# Substitutions in a minibinder against a DUF2019 domain protein

The target is a DUF2019 domain-containing protein from Micromonosporaceae: MPADDSRPRLPRRGPAPPVDRMDNAELARLVEAEHPYRGKALFELSDRIAADDDAATKVAMLSRLTSLRTARLFDRVSLAWSAIIALLAAETPHSRSSAYEAFYALGEAEQRDMLDYLEVTAIEDAHPRIG

The starting binder has 92 residues: MSEEEELLLDVVNMIRFLAPVLGPLPGQEAIKERRVKAMLEAIEKDPEKAKKVLAQKMSAYLGIPEEEILNYPEEVWNKIFKKAEEALKKLL

Predicted starting complex, target first:
């Protein structure tokens, strides 16, 4: 065996975009373009939801992309689901309404699977449990 | 910073950003705790399952094909597991 085959190297990747300094539109374009760092961009944008209704609007829009609905974060949880969950977690009126719209845009079987993951019976019950 | 060091930093950041996904709703700290502890247990007791779960998350976060991540050398995986354990414990 050649010596360089005995020690696989991690693929060289270009410099990561400075997602923490990019505006919402730039982040959304990374996600839409299916850039390798779309997950980082989506998570950065999601971090902004609670303080920025524009970020919430963009996260909800991005959750409808086929590329995010097919990208598995783990098991049955897609990047699209993570976007909807981030909207639910932010607990603002705009993020909540955006989450419901995005949830209802899913097919009915996917809606059931997501409710099972969230351990609720209706998306409107996806709020803090008392006690 | 080497490719390996960048990857390990990305693993830590990925786990930090996953916190809402693991227990998204206010008041769901017990669900988050349960899921975090399940991931920690898998790393210790079922590392092949843990690799599959982490590789899927890393693929979604970094855009690297899942198969490529699964084929990383075992010494790289040992470091990934160590960083993931550290990051997961901080969520508890």
């Amino acid at each position: 065996m050649p010596a360089d085959d005995s020690r696989p190297r991690l693929p060289r990747r270009g410099p990561a975009p400075p997602v923490d300094r990019m505006d919402n539109a730039e982040l959304a374009r990374l996600v839409e373009a299916e850039h390798p760092y779309r997950g980082k961009a989506l998570f950065e944008l999601s971090d902004r939801i609670a303080a920025d209704d524009d970020a919430a609007t963009k996260v909800a829009m991005l959750s409808r992309l086929t590329s995010l609905r097919t990208a598995r974060l783990f098991d049955r949880v897609s990047l699209a689901w993570s976007a909807i969950i981030a909207l639910l977690a932010a607990e603002t009126p705009h993020s909540r309404s955006s989450a419901y719209e995005a949830f209802y845009a899913l097919g009915e079987a996917e809606q059931r699977d997501m409710l099972d993951y969230l351990e609720v019976t209706a998306i409107e019950d996806a709020h803090p449990r008392i006690g | 910073m080497s490719e390996e060091e960048e990857l390990l930093l990305d693993v830590v950041n990925m786990i930090r950003f996953l916190a809402p996904v693991l227990g998204p709703l206010p008041g769901q700290e017990a669900i988050k705790e349960r899921r975090v502890k399940a991931m920690l247990e898998a790393i210790e007791k079922d590392p092949e399952k843990a690799k599959k779960v982490l590789a899927q998350k890393m693929s979604a976060y970094l855009g690297i094909p899942e198969e490529e991540i699964l084929n990383y050398p075992e010494e790289v995986w040992n470091k990934i597991f160590k960083k993931a354990e550290e990051a997961l414990k901080k969520l508890l």

## The site

The target offers nonpolar side chains, including F43, L73, F74 and Y117, alongside charged ones such as K40 and E119. Binder helices 1, 2 and 3 lie against this surface. The loop after binder helix 1 reaches target I85 and P128, while both ends of the binder meet the target's N-terminal loop, from R7 to R13.

All structures and binding outcomes here are predictions, with no affinity measurements behind them. Each step alters the reference, meaning the best binder so far, and is compared with it.

## Step 1: L7Y

L7, in binder helix 1, rests against target L10. Replacing it with tyrosine is predicted to be deleterious, so leucine stays. The ring still meets L10, and binder E4 and Y72 even gain contacts nearby. The contacts therefore do not explain the loss.

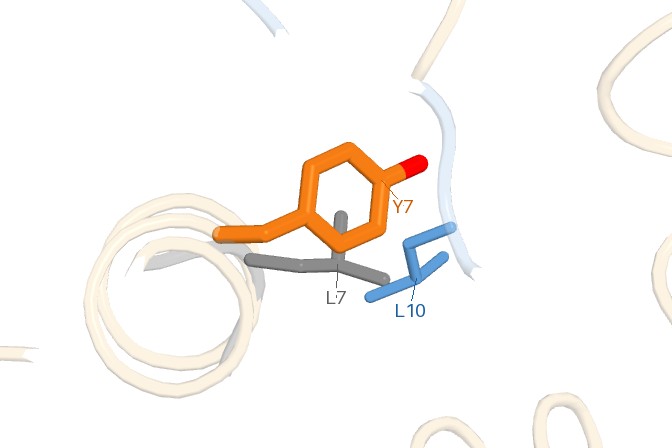
L7Y beside target L10, with the old side chain gray, the new one orange and target residues blue. The close-ups each come from a single predicted structure, whose polar contacts are dashed; the text counts only contacts that most of the models share.

## Step 2: R35E

R35, in helix 2, lies against target Y117, hydrogen-bonds to its backbone and side chain, and forms a salt bridge with target E119. With glutamate here, predicted affinity falls, and arginine is retained. E35 has no lasting partner, and binder V21 loses its hydrogen bond to Y117. The charge reversal probably both dismantles a polar network and repels E119.

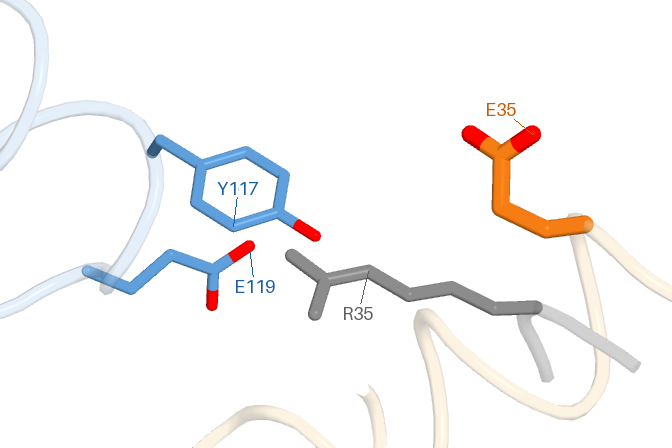
R35E with target Y117 and E119.

## Step 3: R34Q and E75H

Both original residues form salt bridges: R34 in helix 2 with target E119, and E75 in helix 5 with target R7. The pair of substitutions is predicted to be neutral and is not adopted. Q34 disengages, while H75 touches target P8 and hydrogen-bonds to its backbone. Either these salt bridges contribute little, as is common near solvent, or the new contacts compensate.

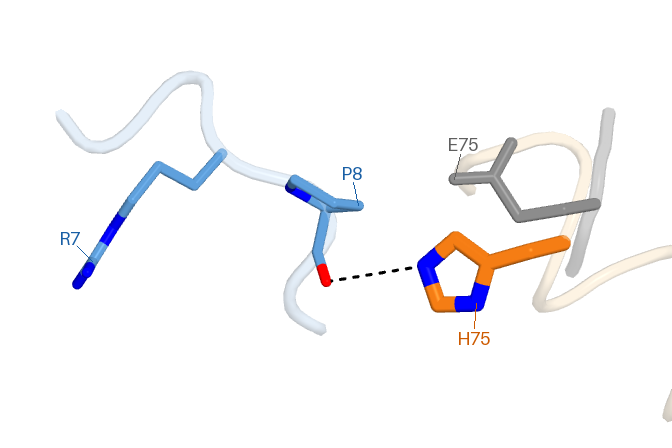
E75H with target R7 and P8.

## Step 4: F17G

F17, in helix 1, presses against target F43 and D47. On removal of its side chain, predicted affinity rises sharply, and this variant becomes the reference. G17 only grazes F43, and binder P24 gains contact with target A89. Glycine usually destabilizes a helix, so the gain suggests that the ring crowds the interface or sits poorly beside the charged D47.

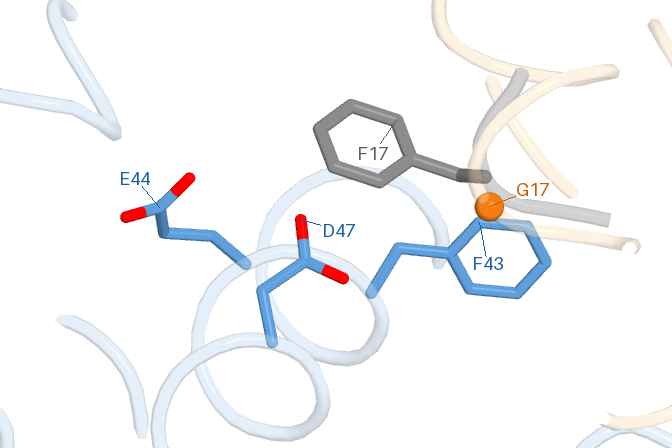
F17G with target F43, E44 and D47.

## Step 5: P24G

P24, in the loop after helix 1, touches target I85 and A89. Computed binding goes up with glycine, which is carried forward. G24 makes no persistent contact, but binder P20 and L25 now reach A89. Releasing proline's backbone constraint may let these neighbors settle against the target.

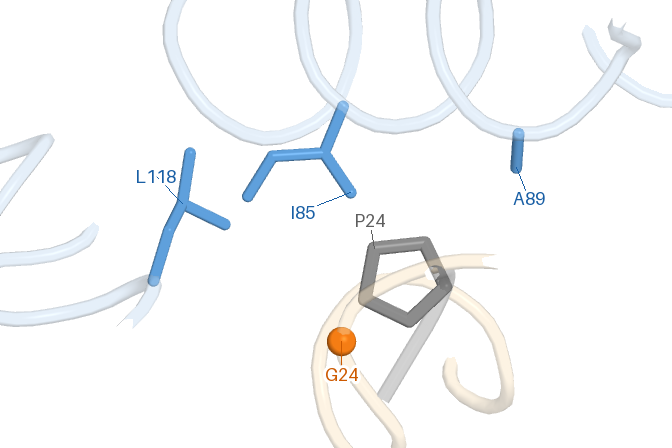
P24G with target I85, A89 and L118.

## Step 6: L7W

Tryptophan replaces the helix 1 leucine that meets target L10. Predicted affinity decreases steeply, and the reference keeps L7. W7 still touches L10, so a lost contact is not the explanation. Taken with L7Y, the result suggests limited room, with the larger ring costing more.

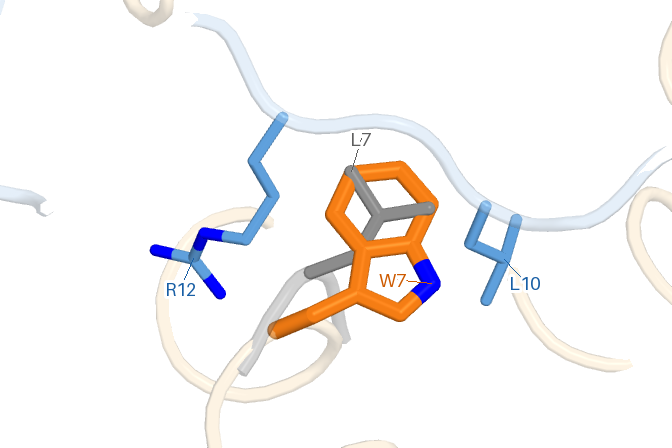
L7W with target L10 and R12.

## Step 7: L18F

In helix 1, L18 lies against target F43 and L73. Phenylalanine is expected to hurt binding and is not kept. It has the same two partners, so the difference may be one of shape: a flat, rigid ring could fit them less well than a branched chain.

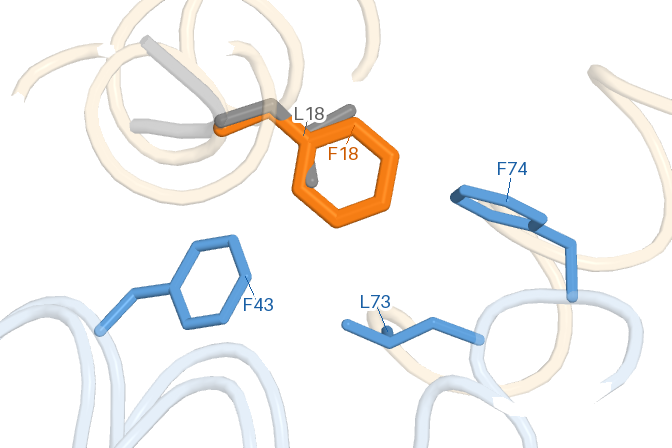
L18F with target F43, L73 and F74.

## Step 8: M14L

M14, also in helix 1, only brushes target F43. Leucine leaves computed binding about level, and methionine stays. L14 makes fuller contact with F43, which shows that added packing need not improve a prediction.

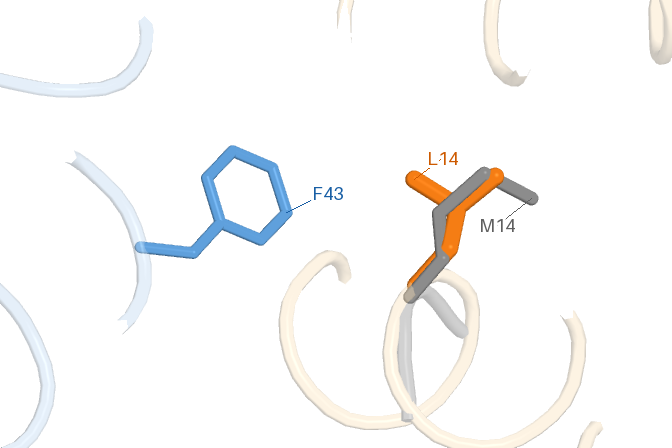
M14L with target F43.

## Step 9: Q56K

Q56, in helix 3, lies along target R72, L73 and F74. The change to lysine is predicted to be neutral, so the reference stands. K56 retains only L73, suggesting that glutamine's other contacts count for little.

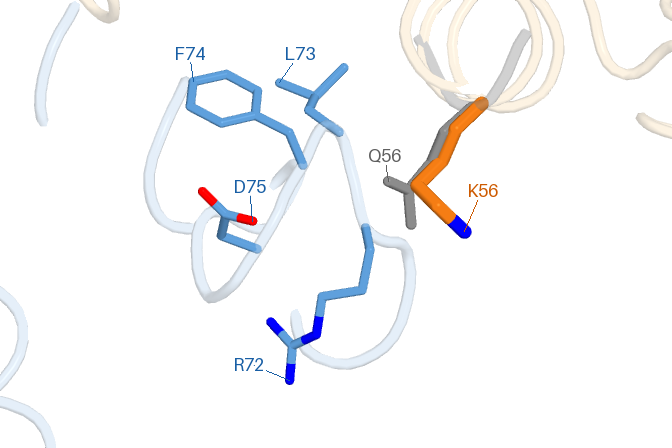
Q56K with target R72, L73, F74 and D75.

## Step 10: P26K and K57I

Loop residue P26 touches target E91 and P128, while K57 in helix 3 rests on target L73 and F74. With both substituted, predicted affinity increases, and the pair enters the reference.

K26 keeps only the P128 contact. I57 retains both partners and makes a backbone hydrogen bond to L73, one that lysine also makes in the starting design. Binder V21 gains contact with target V77. Isoleucine plausibly suits this nonpolar patch better than a charged residue, and losing proline may relax the loop, but neither substitution can be credited alone.

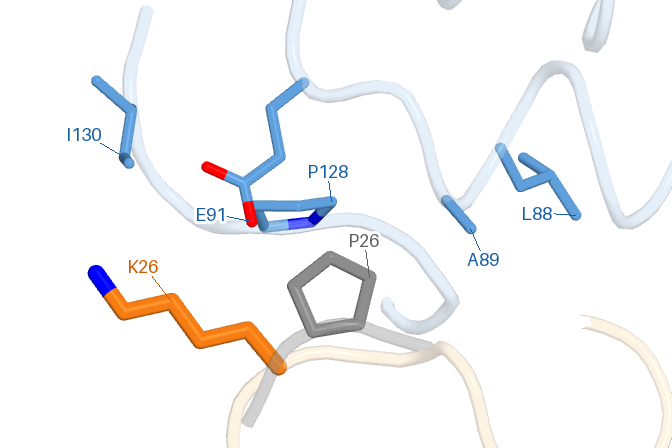
P26K with target L88, A89, E91, P128 and I130.

## Step 11: E3F and Q56I

E3, early in helix 1, skims target residues L10 to R13, and Q56 in helix 3 contacts target L73 and F74. Predicted affinity hardly moves, and neither substitution is kept. F3 lies against target R12, I56 meets target R72 and L73, and binder L18 and A60 gain contacts. Extra hydrophobic surface at these two positions seems to bring no net advantage.

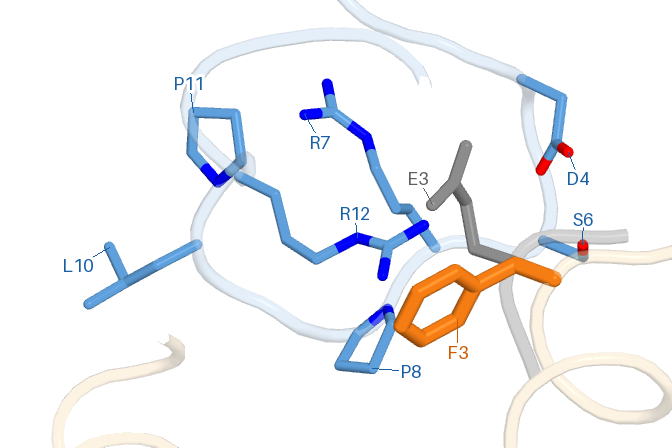
E3F with the target's N-terminal loop, including L10, P11 and R12.

## Step 12: Y72F

Binder Y72, in the loop before helix 5, sits against target L10. Removing its hydroxyl is predicted to be neutral, and tyrosine remains. F72 touches target L10 and P11, and elsewhere binder R16 pairs with target D47. The ring appears sufficient for packing here.

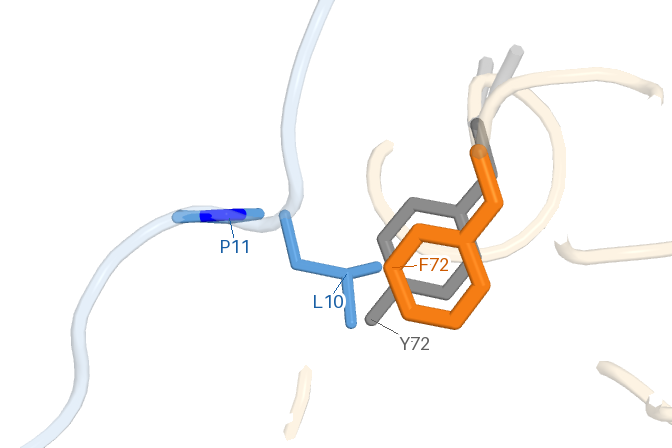
Y72F with target L10 and P11.

## Step 13: E68D

E68, in helix 4, touches target P11 and forms a salt bridge with target R13. Computed binding holds steady with aspartate, which is not adopted. The shorter side chain keeps P11 but loses the bridge, while binder Y72 also reaches P11. That charge pair is probably dispensable.

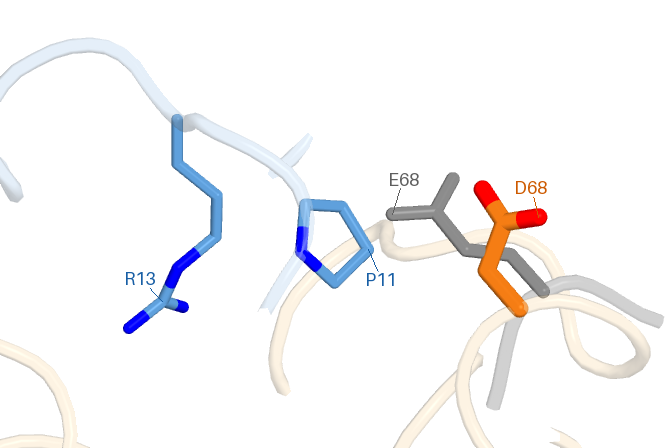
E68D with target P11 and R13.

## Step 14: E3D

Aspartate replaces the helix 1 glutamate that lightly touches target L10 to R13. Predicted affinity is essentially unchanged, and E3 stays. D3 is just as loosely engaged, as befits a peripheral position.

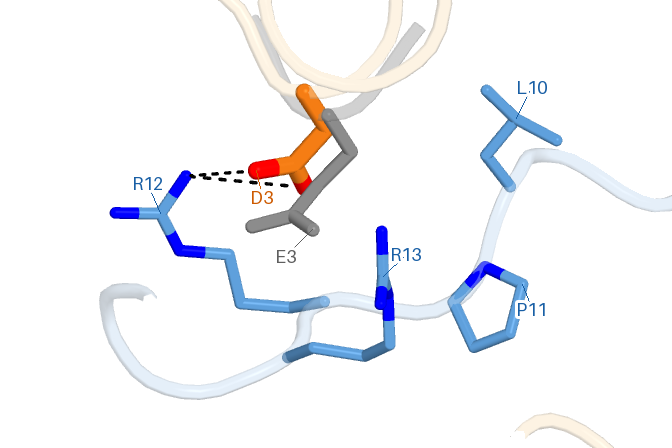
E3D with target L10, P11, R12 and R13.

## Step 15: K26W and R35F

Loop residue K26 contacts target P128, and R35 in helix 2 holds target Y117 and E119. With the two aromatic replacements, computed binding goes down, so both are dropped.

W26 forms a backbone hydrogen bond with target H127. F35 meets target F74 in place of arginine's partners, and binder V21 loses its packing against target V77 and Y117. Loss of the arginine network is a likely cause, given R35E, although W26 may contribute.

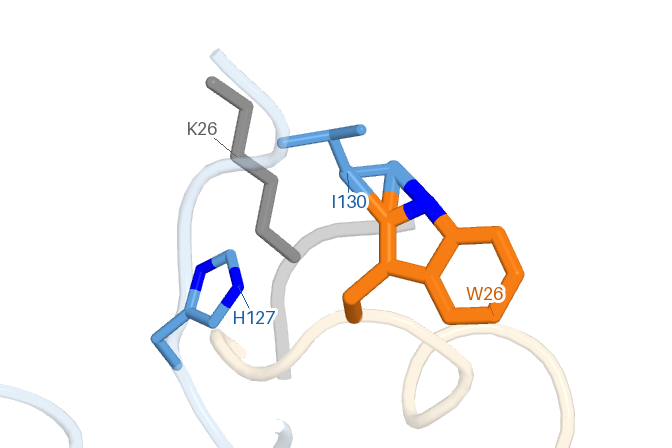
K26W with target H127 and I130, the old binder overlaid on the new pose.

## Step 16: E75I

In the current reference, E75 of helix 5 rests against target P8. Isoleucine is predicted to be neutral and is not retained. I75 finds no stable partner, so this position seems to add little to the interface.

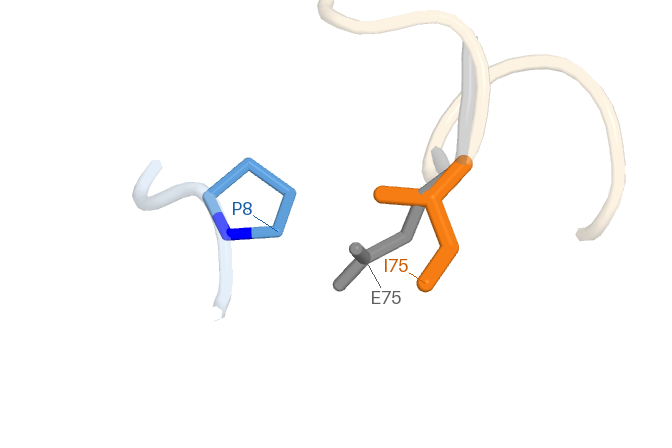
E75I with target P8.

## Step 17: E4L

E4, in helix 1, makes glancing contact with target L10. Leucine is expected neither to help nor to hurt, and the reference is unchanged. L4 does settle against L10, but the contact may be too exposed to matter.

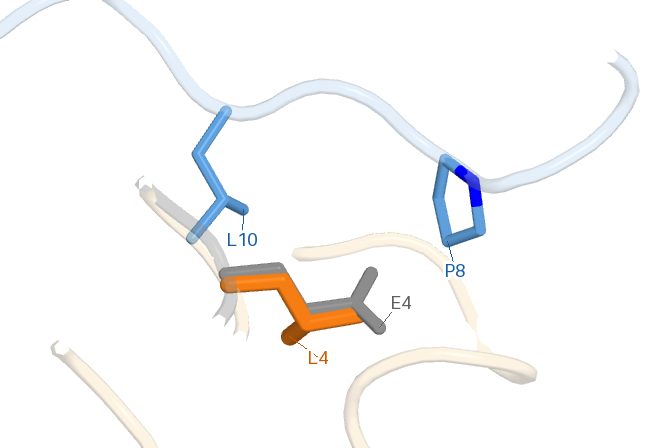
E4L with target P8 and L10.

## Step 18: L22I

L22, at the end of helix 1, just reaches target F74 and Y117. Its isomer gives much the same predicted affinity, so leucine stays. I22 grazes only Y117, and with so little contact the position of the branch probably makes little difference.

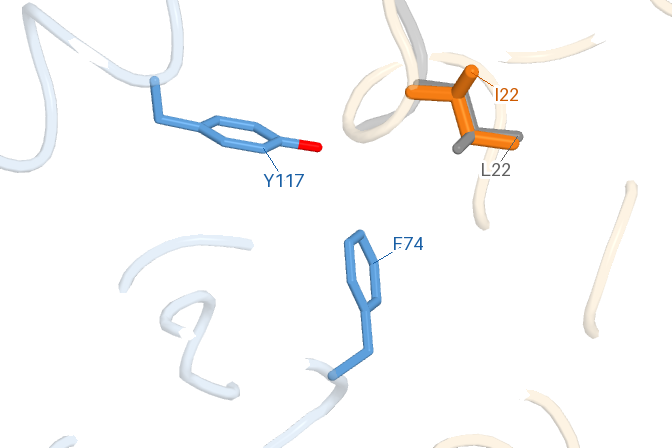
L22I with target F74 and Y117.

## Step 19: G24E

Loop residue G24 scarcely contacts target A89. Glutamate is predicted to be neutral, and glycine is kept. E24 is similarly detached. Elsewhere, binder R16 pairs with target D47, binder P20 meets target I85, and binder L25 leaves target A126. This tolerance suggests that P24G owes its predicted benefit more to removing proline than to glycine itself.

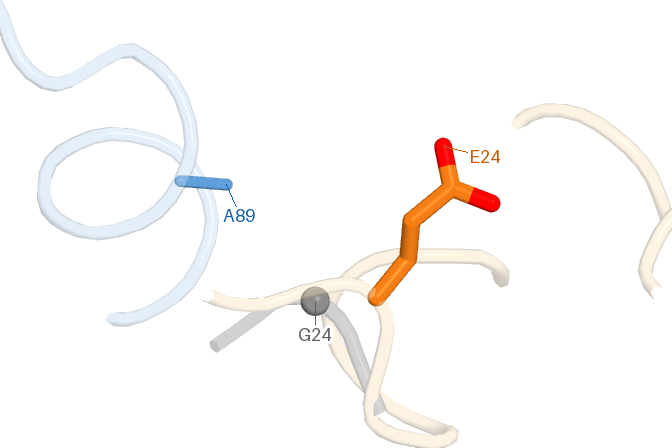
G24E with target A89.

## The resulting design

The best design is the reference from step 10, carrying F17G, P24G, P26K and K57I. Its computed binding is far better than that of the starting binder, and its interface is modelled with confidence.

Its sequence is: MSEEEELLLDVVNMIRGLAPVLGGLKGQEAIKERRVKAMLEAIEKDPEKAKKVLAQIMSAYLGIPEEEILNYPEEVWNKIFKKAEEALKKLL

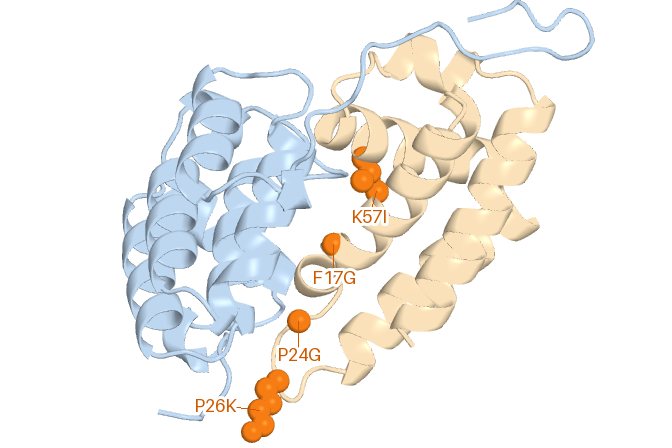
The final complex, with the target pale blue, the binder pale orange and side chains that differ from the start as orange spheres.

## What this target wants from a binder

The predictions favor aliphatic side chains against the target's F43, L73 and F74 patch: leucine at binder position 18, and isoleucine at 57, assessed only together with K26. They also favor arginine at 35, joining target Y117 and E119, and leucine at 7, against target L10. Binder D10, V21 and Y61 add a salt bridge, packing and backbone hydrogen bonds, though no substitution tests them.

Room and flexibility appear to matter too, since glycine is strongly preferred to phenylalanine at binder position 17, and 24 does better without proline. Binder positions 3, 4, 14, 22, 34, 56, 68, 72 and 75 tolerate the replacements tried, some in pairs, without predicted gain. The features to avoid, according to these predictions, are aromatic bulk at 7, 17 and 18, proline at 24, and loss of the arginine at 35.